The starting design is a 118-residue nanobody set against a RelE/StbE family mRNA interferase toxin, from a type II toxin-antitoxin system of the Parcubacteria group.

Target: MVRPIRRVDTSARFEKEFRRLAKHLQKLAEKKDAVFRADAFHPSLETHKLGGALKDDWAYSVNQQYRVHFYFADDHTVVYVSIGTHEIYK

Starting binder: QVQLVESGGGLVQAGGSLRLSCVVSGSITDTSYMGWYRQAPGKQRELVAAIVLDIMPVYVDSVKGRFTISKDNAKKTVYLQMNSLKPEDTADYFCNLLSGSLFNSPVWGQGTQVTVSS

Co-folded model of the target and the binder:
């Protein structure tokens, strides 16, 4: 089932981390964001629920190393919390 | 300046078809997301279909199998082919695009009205 995202809000942490990415990673993240807004669970994103202390939160892949950490504010609204390597989970 | 102009709306009987067009003009650097949305009176604007990364269509369940989104890069035009129309499809239809940075607001067209009579 398709889950479109109508609104994405970004945290100050996400904005700082995004602006520190290399330009090619910024561009790739923007492409993945476009896919995400069309369907949050599109297979190419490998969207998954996080565990441990972050069990109510989610992530999707920008590439093999980089992820976006987010949570749903409602069915079609999300907040991007962080972007970075898999270390953002720890 | 980027502008989006929709056309092709009108009055059609249930079961009929319409083809909507959205022409993009101005200085455009990124059209990785273009979408069609609709808004019925008193309701929120909702996604109908999007074409992502130029080639990847996404449809909401209520239109899947009936509507087809496509893009002609040479004409800078996005289409919505709407078949098997139902009265519930009656709405103002809007084209949008995400203009470059993920922090920018989408660019919207002015809309084209579709009315499906029973």
């Amino acid at each position: 089932m398709v889950r479109p995202i109508r609104r994405v809000d970004t945290s100050a942490r996400f904005e700082k981390e995004f602006r520190r990415l290399a330009k090619h990673l910024q561009k790739l993240a923007e492409k993945k964001d476009a896919v995400f807004r069309a369907d949050a669970f599109h297979p190419s994103l490998e969207t998954h629920k996080l565990g441990g202390a972050l069990k109510d939160d989610w992530a999707y892949s920008v590439n093999q190393q980089y992820r976006v950490h987010f949570y749903f504010a409602d069915d079609h609204t999300v907040v991007y919390v962080s972007i970075g390597t898999h270390e953002i989970y720890k | 300046q980027v502008q989006l102009v929709e056309s092709g709306g009108g009055l059609v009987q249930a079961g009929g078809s319409l083809r909507l067009s959205c022409v993009v003009s101005g200085s455009i650097t990124d059209t990785s997301y273009m979408g069609w949305y609709r808004q019925a009176p008193g309701k929120q604007r909702e996604l109908v279909a999007a074409i992502v990364l130029d080639i990847m269509p996404v449809y909401v369940d209520s239109v899947k199998g009936r509507f087809t989104i496509s893009k002609d890069n040479a004409k800078k035009t996005v289409y919505l082919q709407m078949n098997s129309l139902k009265p519930e499809d009656t709405a103002d239809y809007f084209c949008n695009l995400l203009s470059g940075s993920l922090f920018n607001s989408p660019v919207w067209g002015q809309g084209t009205q579709v009315t499906v009579s029973s």

Every structure and binding outcome here is computed rather than measured. Numbering runs sequentially along each chain, not by an antibody scheme.

The binder's Y33 in CDR1, V52 and L53 in CDR2, and L98 in CDR3 lie along a helical target surface formed by K31, A34, V35, R37 and A38. Further along CDR3, L102 and F103 reach an aromatic patch comprising target F14, F18 and Y80, while framework L47 rests on target P4. All mutations are in the binder, and this design is the first running best.

Problem. In CDR3, G100 grazes target E30, and F103 lies against target T10, F14, E15 and F18. Does G100Y/F103Y leave the target bound more firmly than the running best does?

Solution. No, far less firmly, by prediction. The mutant has no reliable pose. Both mutations add bulk and may crowd the loop, but their effects cannot be separated.

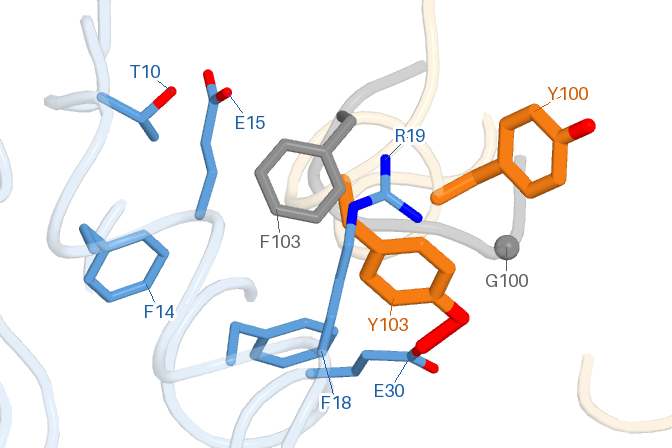
G100Y and F103Y near target T10, F14, E15, F18 and E30, with old side chains gray, new ones orange and target residues blue. Only one of the repeated predictions is pictured each time, with dashes for its possible hydrogen bonds; the discussion ignores those that don't recur across predictions.

Problem. Binder V52 touches target A34 and V35, while L102 meets target F14, D33 and Y80 and makes a backbone hydrogen bond to target R37. Would V52T/L102Y compromise the binder's hold?

Solution. Yes, severely in the model, which finds no convincing placement. Each mutation adds a hydroxyl to a packed hydrophobic position, where burying it could be costly.

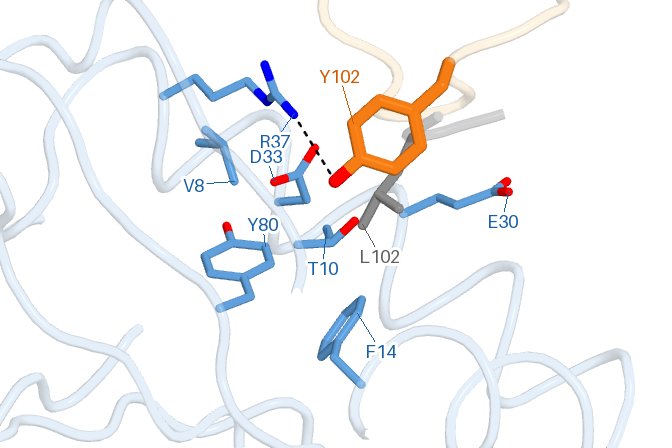
L102Y beside target F14, D33, R37 and Y80.

Problem. Binder L98 leans on target R37, and G100 only brushes target E30. How does L98A/G100K alter the interaction?

Solution. The predicted interaction is greatly diminished, and the pose is uncertain. Lysine might seem a natural partner for the glutamate, but any attraction may be outweighed by its length or by the packing that alanine gives up.

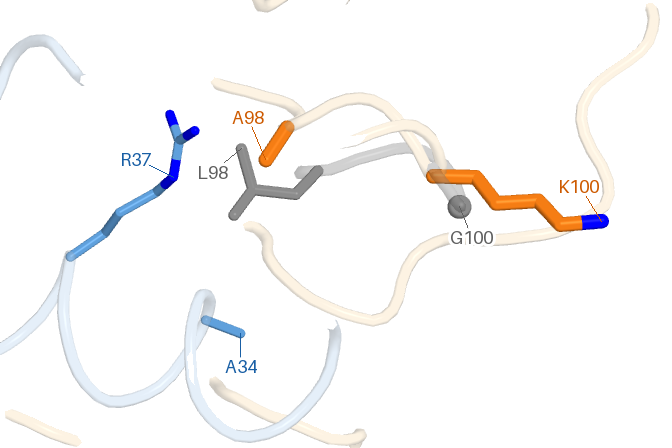
L98A and G100K with target A34 and R37.

Problem. Binder L98 and L102 both engage target R37, with L102 also against target F14, D33 and Y80. Is L98V/L102H enhancing, neutral or detrimental for affinity?

Solution. Strongly detrimental, as computed, with no dependable pose. Histidine may be too polar for the aromatic patch, and valine has less reach than leucine.

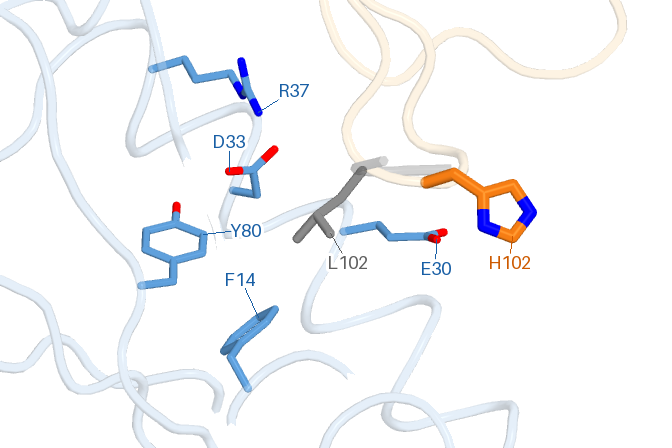
L102H among target F14, D33, R37 and Y80.

Problem. In CDR2, M56 contacts target V35 and H42, and V58 contacts target V2 and A38; CDR3's G100 skims target E30. Does M56H/V58K/G100N strengthen or weaken the complex?

Solution. It weakens the modelled complex sharply. No clear arrangement emerges, perhaps because two hydrophobic contacts are handed to polar or charged side chains.

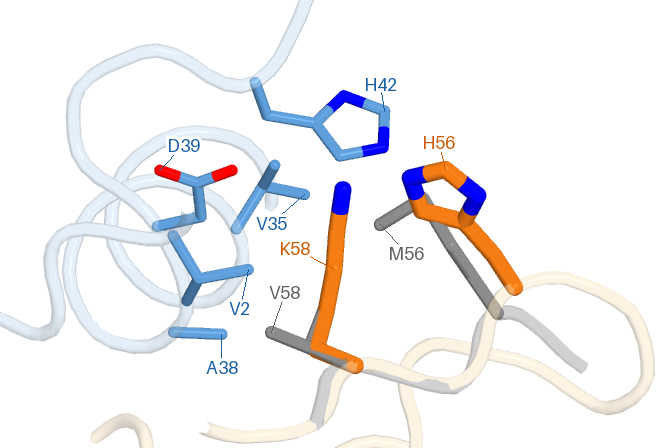
V58K and M56H, laid onto the earlier pose, near target V2, V35, A38 and H42.

Problem. Binder Y33 covers target A34, R37 and A38, and F103 covers target T10, F14, E15 and F18. What does Y33F/F103S do to complex formation?

Solution. Formation is predicted to be heavily disfavoured, leaving no trustworthy pose. Trading a packed ring for a small polar serine is the larger chemical change, though this pair cannot assign the blame.

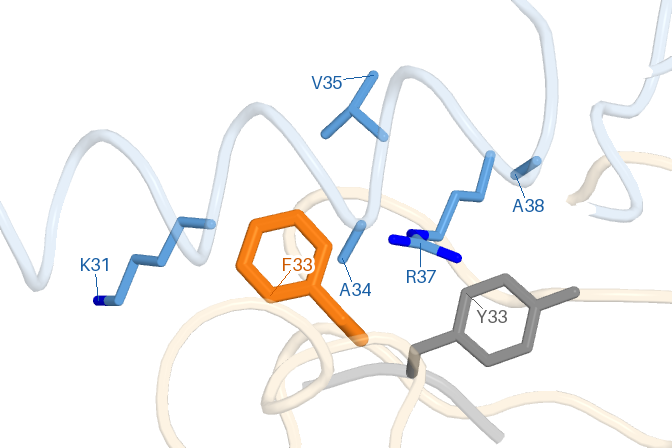
Y33F facing target A34, R37 and A38.

Problem. Y59 in CDR2 just reaches target V2, while F103 sits on the aromatic patch. Is the target held more firmly after Y59R/F103Y?

Solution. No, the expected hold is much looser and the placement unresolved. Both mutants containing F103Y have fared badly, suggesting that its hydroxyl is unwelcome, although neither tests it alone.

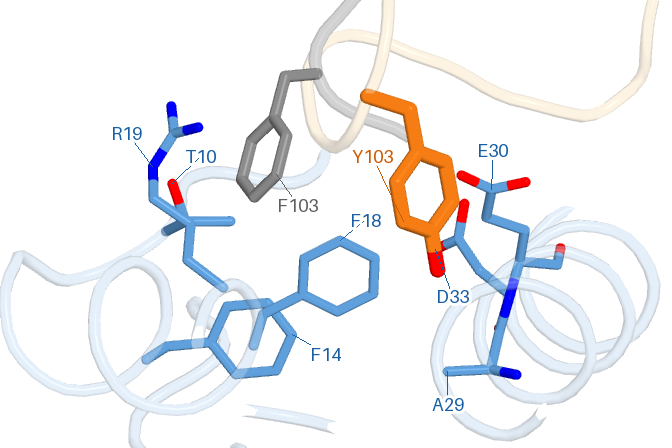
F103Y alongside target T10, F14 and F18.

Problem. Binder V52 and M56 flank target V35, and L102 occupies the aromatic patch. Would V52Y/M56Y/L102H loosen the binder's grip?

Solution. Yes, the predicted loss is large, and no pose is credible. Two tyrosines may overcrowd the helical surface, while histidine again brings polarity to position 102.

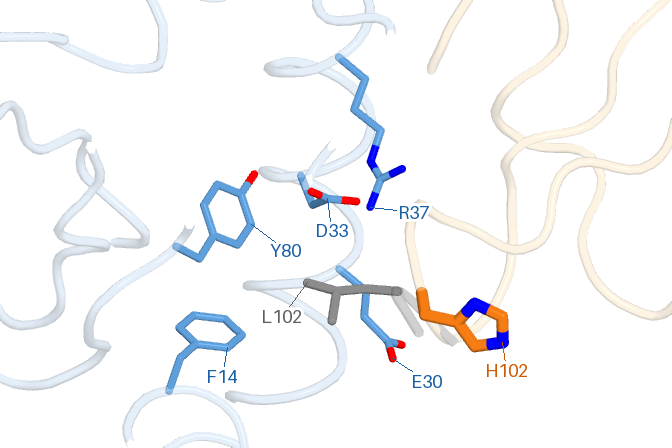
L102H, superimposed on the earlier pose, with target F14, D33, R37 and Y80.

Problem. Binder L98 rests against target R37, and L102 against target F14, D33 and Y80. How does L98S/L102Y change the interaction?

Solution. It is much diminished in the calculation, which cannot place the binder reliably. Both positions become more polar, plausibly eroding the hydrophobic packing of CDR3.

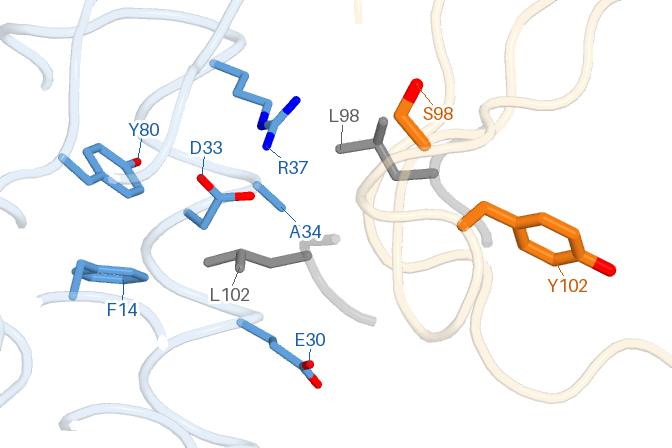
L102Y and L98S, laid onto the earlier pose, near target F14, D33, R37 and Y80.

Problem. Binder M56 touches target V35 and H42, while L102 and F103 share the aromatic patch. How would you classify the effect of M56I/L102E/F103P on affinity?

Solution. Highly detrimental, by prediction, with the pose in doubt. A glutamate beside target D33 risks both repulsion and charge burial, making it a reasonable suspect among the three.

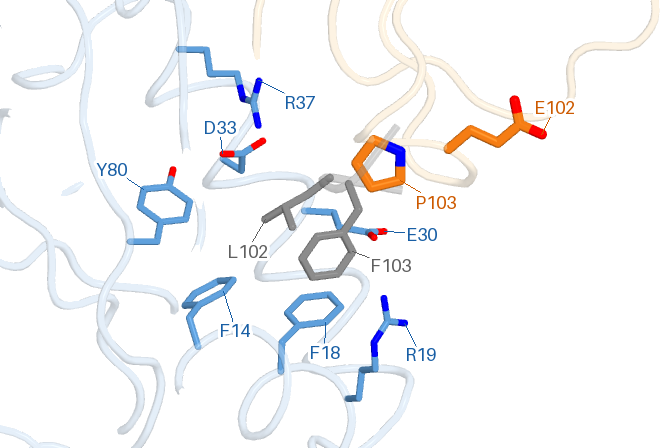
F103P and L102E, overlaid on the earlier pose, with target F14, F18, D33 and Y80.

Problem. In CDR3, L98 contacts target R37, S101 grazes target E30, and L102 meets the aromatic patch. Does L98F/S101L/L102V strengthen or weaken the complex?

Solution. Neither: predicted binding is about the same, so the starting design remains the running best. F98 touches target R6 as well as R37, framework Y37 also reaches target R6, and L101 brushes target R37. However, V102 has no lasting contact, F103 loses target E15, and binder D30 nears the like-charged target E30. Gains and losses may simply cancel.

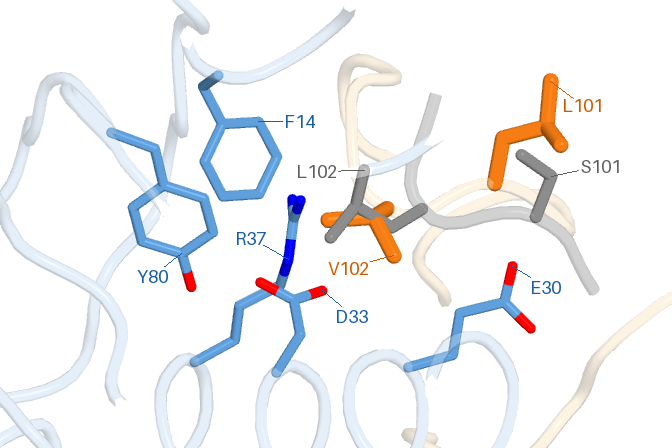
L102V and S101L near target F14, E30, D33, R37 and Y80.

Problem. S32 in CDR1 scarcely meets target A34, Y59 skims target V2, and L102 lies against target F14, D33 and Y80. What do you predict for complex formation with S32W/Y59I/L102F?

Solution. Formation is predicted to be favoured, and this mutant becomes the running best. W32 spreads over target K27, E30 and K31. F102 keeps leucine's packing partners and adds target F18, A29 and E30, though the backbone bond to target R37 goes. I59 remains marginal, and binder D61 picks up target M1. The two new rings probably help by covering more surface, and phenylalanine does so without the polar groups of tyrosine or histidine.

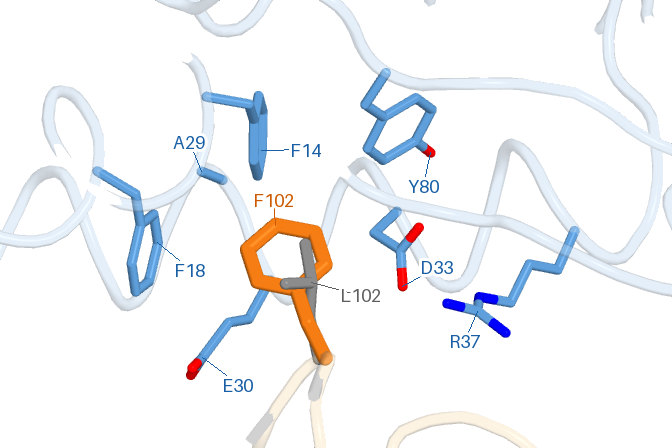
L102F amid target F14, F18, A29, E30, D33 and Y80.

Problem. Binder Y33 sits over target A34, R37 and A38, and V58 touches target V2 and A38. Does Y33R/V58L bind the target more firmly than the running best?

Solution. No, much less firmly in the model, and without a settled pose. Arginine would replace a ring with a positive charge beside target R37, a likely penalty, though V58L may contribute.

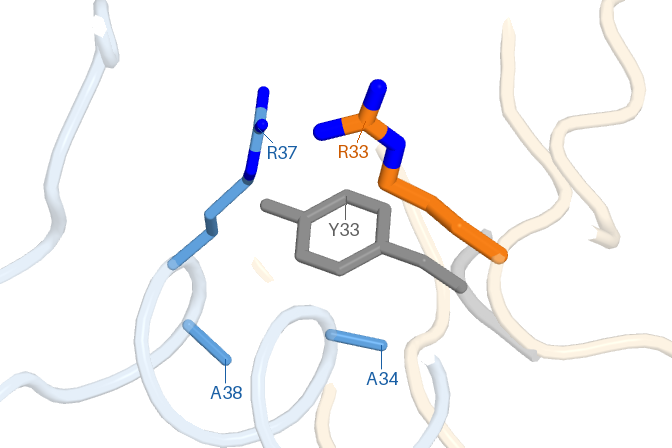
Y33R opposite target A34, R37 and A38.

Problem. T31 in CDR1 has no persistent target contact, and M56 lies on target V35 and H42. Would T31V/M56I compromise the hold?

Solution. Unlikely; the hold is predicted to tighten, and both mutations join the running best. V31 still makes no regular contact, and I56 merely grazes target H42, so the contacts do not explain the gain.

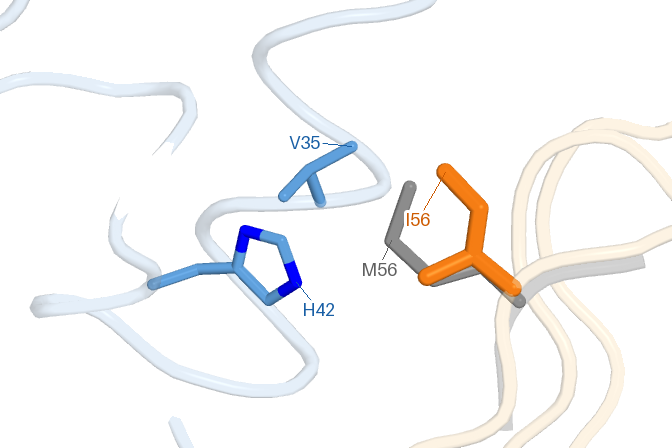
M56I beside target V35 and H42.

Problem. Binder Y33 contacts target A34, R37 and A38, F103 now touches only target T10 and E15, and its CDR3 neighbour N104 has no stable partner. How does Y33F/F103P/N104F alter the interaction?

Solution. The computed interaction is enhanced, giving a new running best. F33 keeps the same partners, P103 retains target T10, and F104 meets target E30. Framework R45 gains a backbone hydrogen bond with target R6 and L98 settles against target R37, while W32 leaves target K27. Proline may reshape the loop while the new ring supplies packing. Y33F and F103P each appeared in a poor mutant earlier, so the surrounding sequence seems to matter.

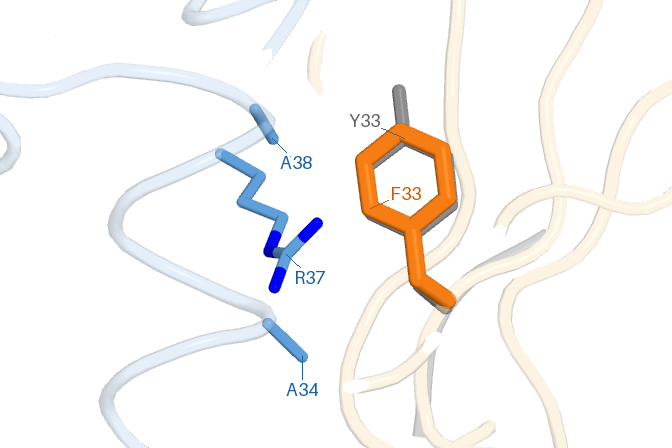
Y33F against target A34, R37 and A38.

Problem. Binder I56 brushes target H42, V58 meets target V2 and A38, and F104 rests on target E30. Is I56F/V58P/F104D enhancing, neutral or detrimental?

Solution. Very detrimental to predicted affinity, with no reliable placement. Aspartate could repel target E30, and proline could distort the CDR2 backbone.

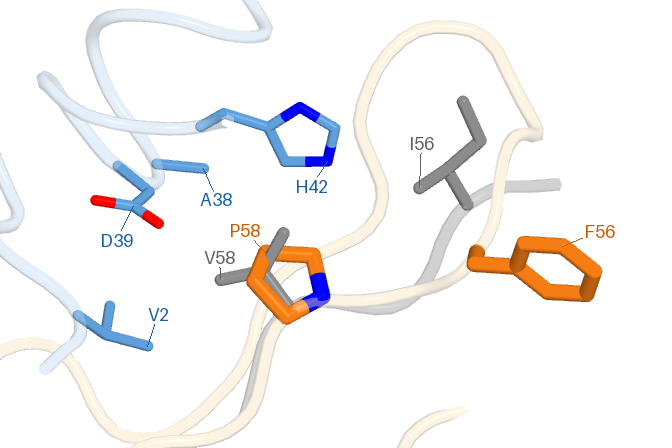
V58P and I56F, laid onto the earlier pose, near target V2, A38, D39 and H42.

Problem. Binder F33 lies over target A34, R37 and A38, while G100 now lacks any consistent contact. Does F33W/G100S strengthen or weaken the complex?

Solution. It strengthens the predicted complex and becomes the running best. The pose shifts, with W33 covering the same residues. S100 and W32 both hydrogen-bond to target E30, and binder D30 forms a salt bridge with target K27. V58 lets go of target V2 and A38, and F102 loses target F14, while F104 now occupies the aromatic patch. The broader ring and small hydrogen-bond donor may together favour this seating, but neither can claim sole credit.

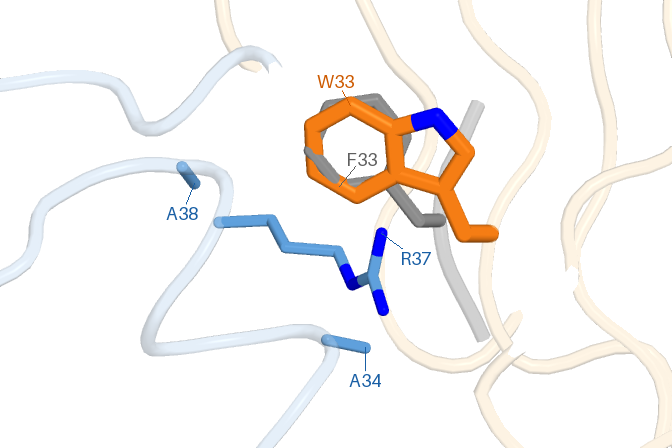
F33W over target A34, R37 and A38.

Problem. Binder L98 presses on target R37, and S100 hydrogen-bonds to target E30. What happens to complex formation with L98Y/S100K?

Solution. It is predicted to be strongly disfavoured, and no pose is convincing. Lysine at 100 again accompanies a large loss, perhaps because it is too long for a place that suits serine. Tyrosine's hydroxyl at 98 may also cost something.

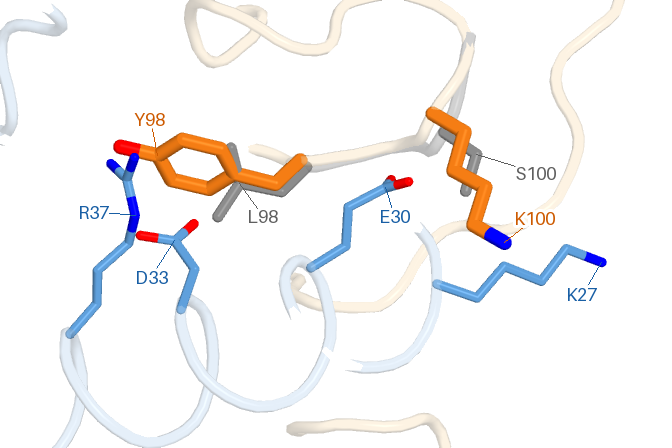
L98Y and S100K, superimposed on the earlier pose, with target K27, E30, D33 and R37.

Problem. Binder W33 covers target A34, R37 and A38. F104 nestles among target T10, F14, F18, E30, D33 and Y80, with a backbone hydrogen bond to target R37. Does W33E/F104Y leave the target more firmly bound?

Solution. No, far less firmly, as modelled, with the placement uncertain. Glutamate might pair with target R37 but probably cannot replace a broad ring, and tyrosine once more offers a hydroxyl to the aromatic patch.

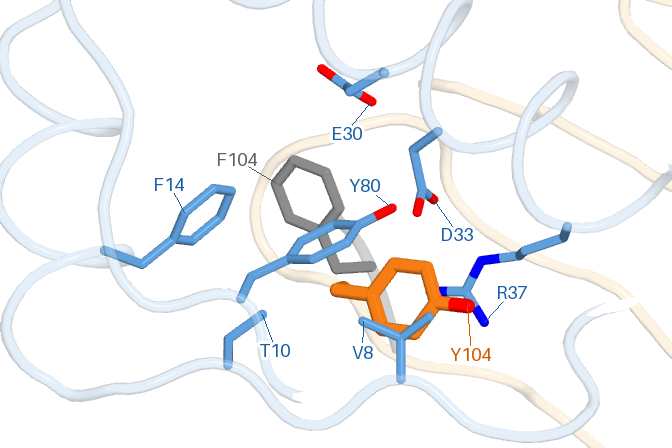
F104Y among target T10, F14, E30, D33, R37 and Y80.

The best design overall is therefore the one completed by F33W/G100S. It carries T31V/S32W/Y33W/M56I/Y59I/G100S/L102F/F103P/N104F relative to the start, is predicted to bind far better, and has a confidently modelled interface.

Final binder: QVQLVESGGGLVQAGGSLRLSCVVSGSITDVWWMGWYRQAPGKQRELVAAIVLDIIPVIVDSVKGRFTISKDNAKKTVYLQMNSLKPEDTADYFCNLLSSSFPFSPVWGQGTQVTVSS

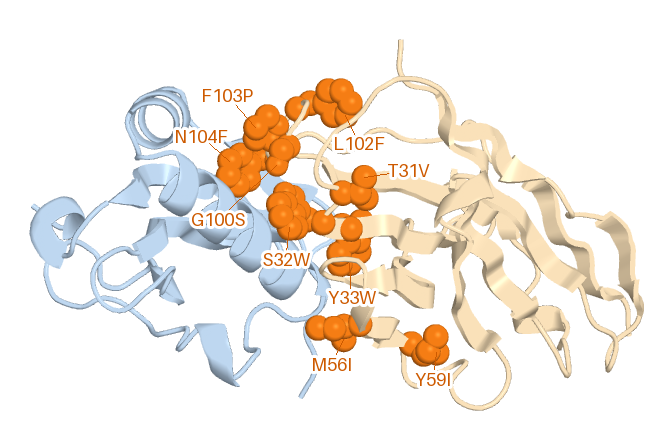
The whole final complex, with the target pale blue, the binder pale orange and side chains that differ from the start as orange spheres.

What, then, does this target want? The predictions favour a CDR3 phenylalanine against target F14, F18 and Y80, finally supplied by F104, with P103 alongside. Along the helix they favour aromatic rings at binder positions 32 and 33, supported by hydrophobic V52, L53 and L98. Polar contacts complete the interface: the small S100 and W32 bond to target E30, binder D30 pairs with target K27, and framework Q44 bonds to target R6.

The predictions discourage tyrosine, histidine or acidic side chains aimed at the aromatic patch, a charge at binder position 33, small or hydroxyl-bearing residues at 98, and side chains larger than serine at 100. Every mutant replacing binder V52 or V58 also fares badly. Because the mutations always come in groups, these preferences are inferences from combinations.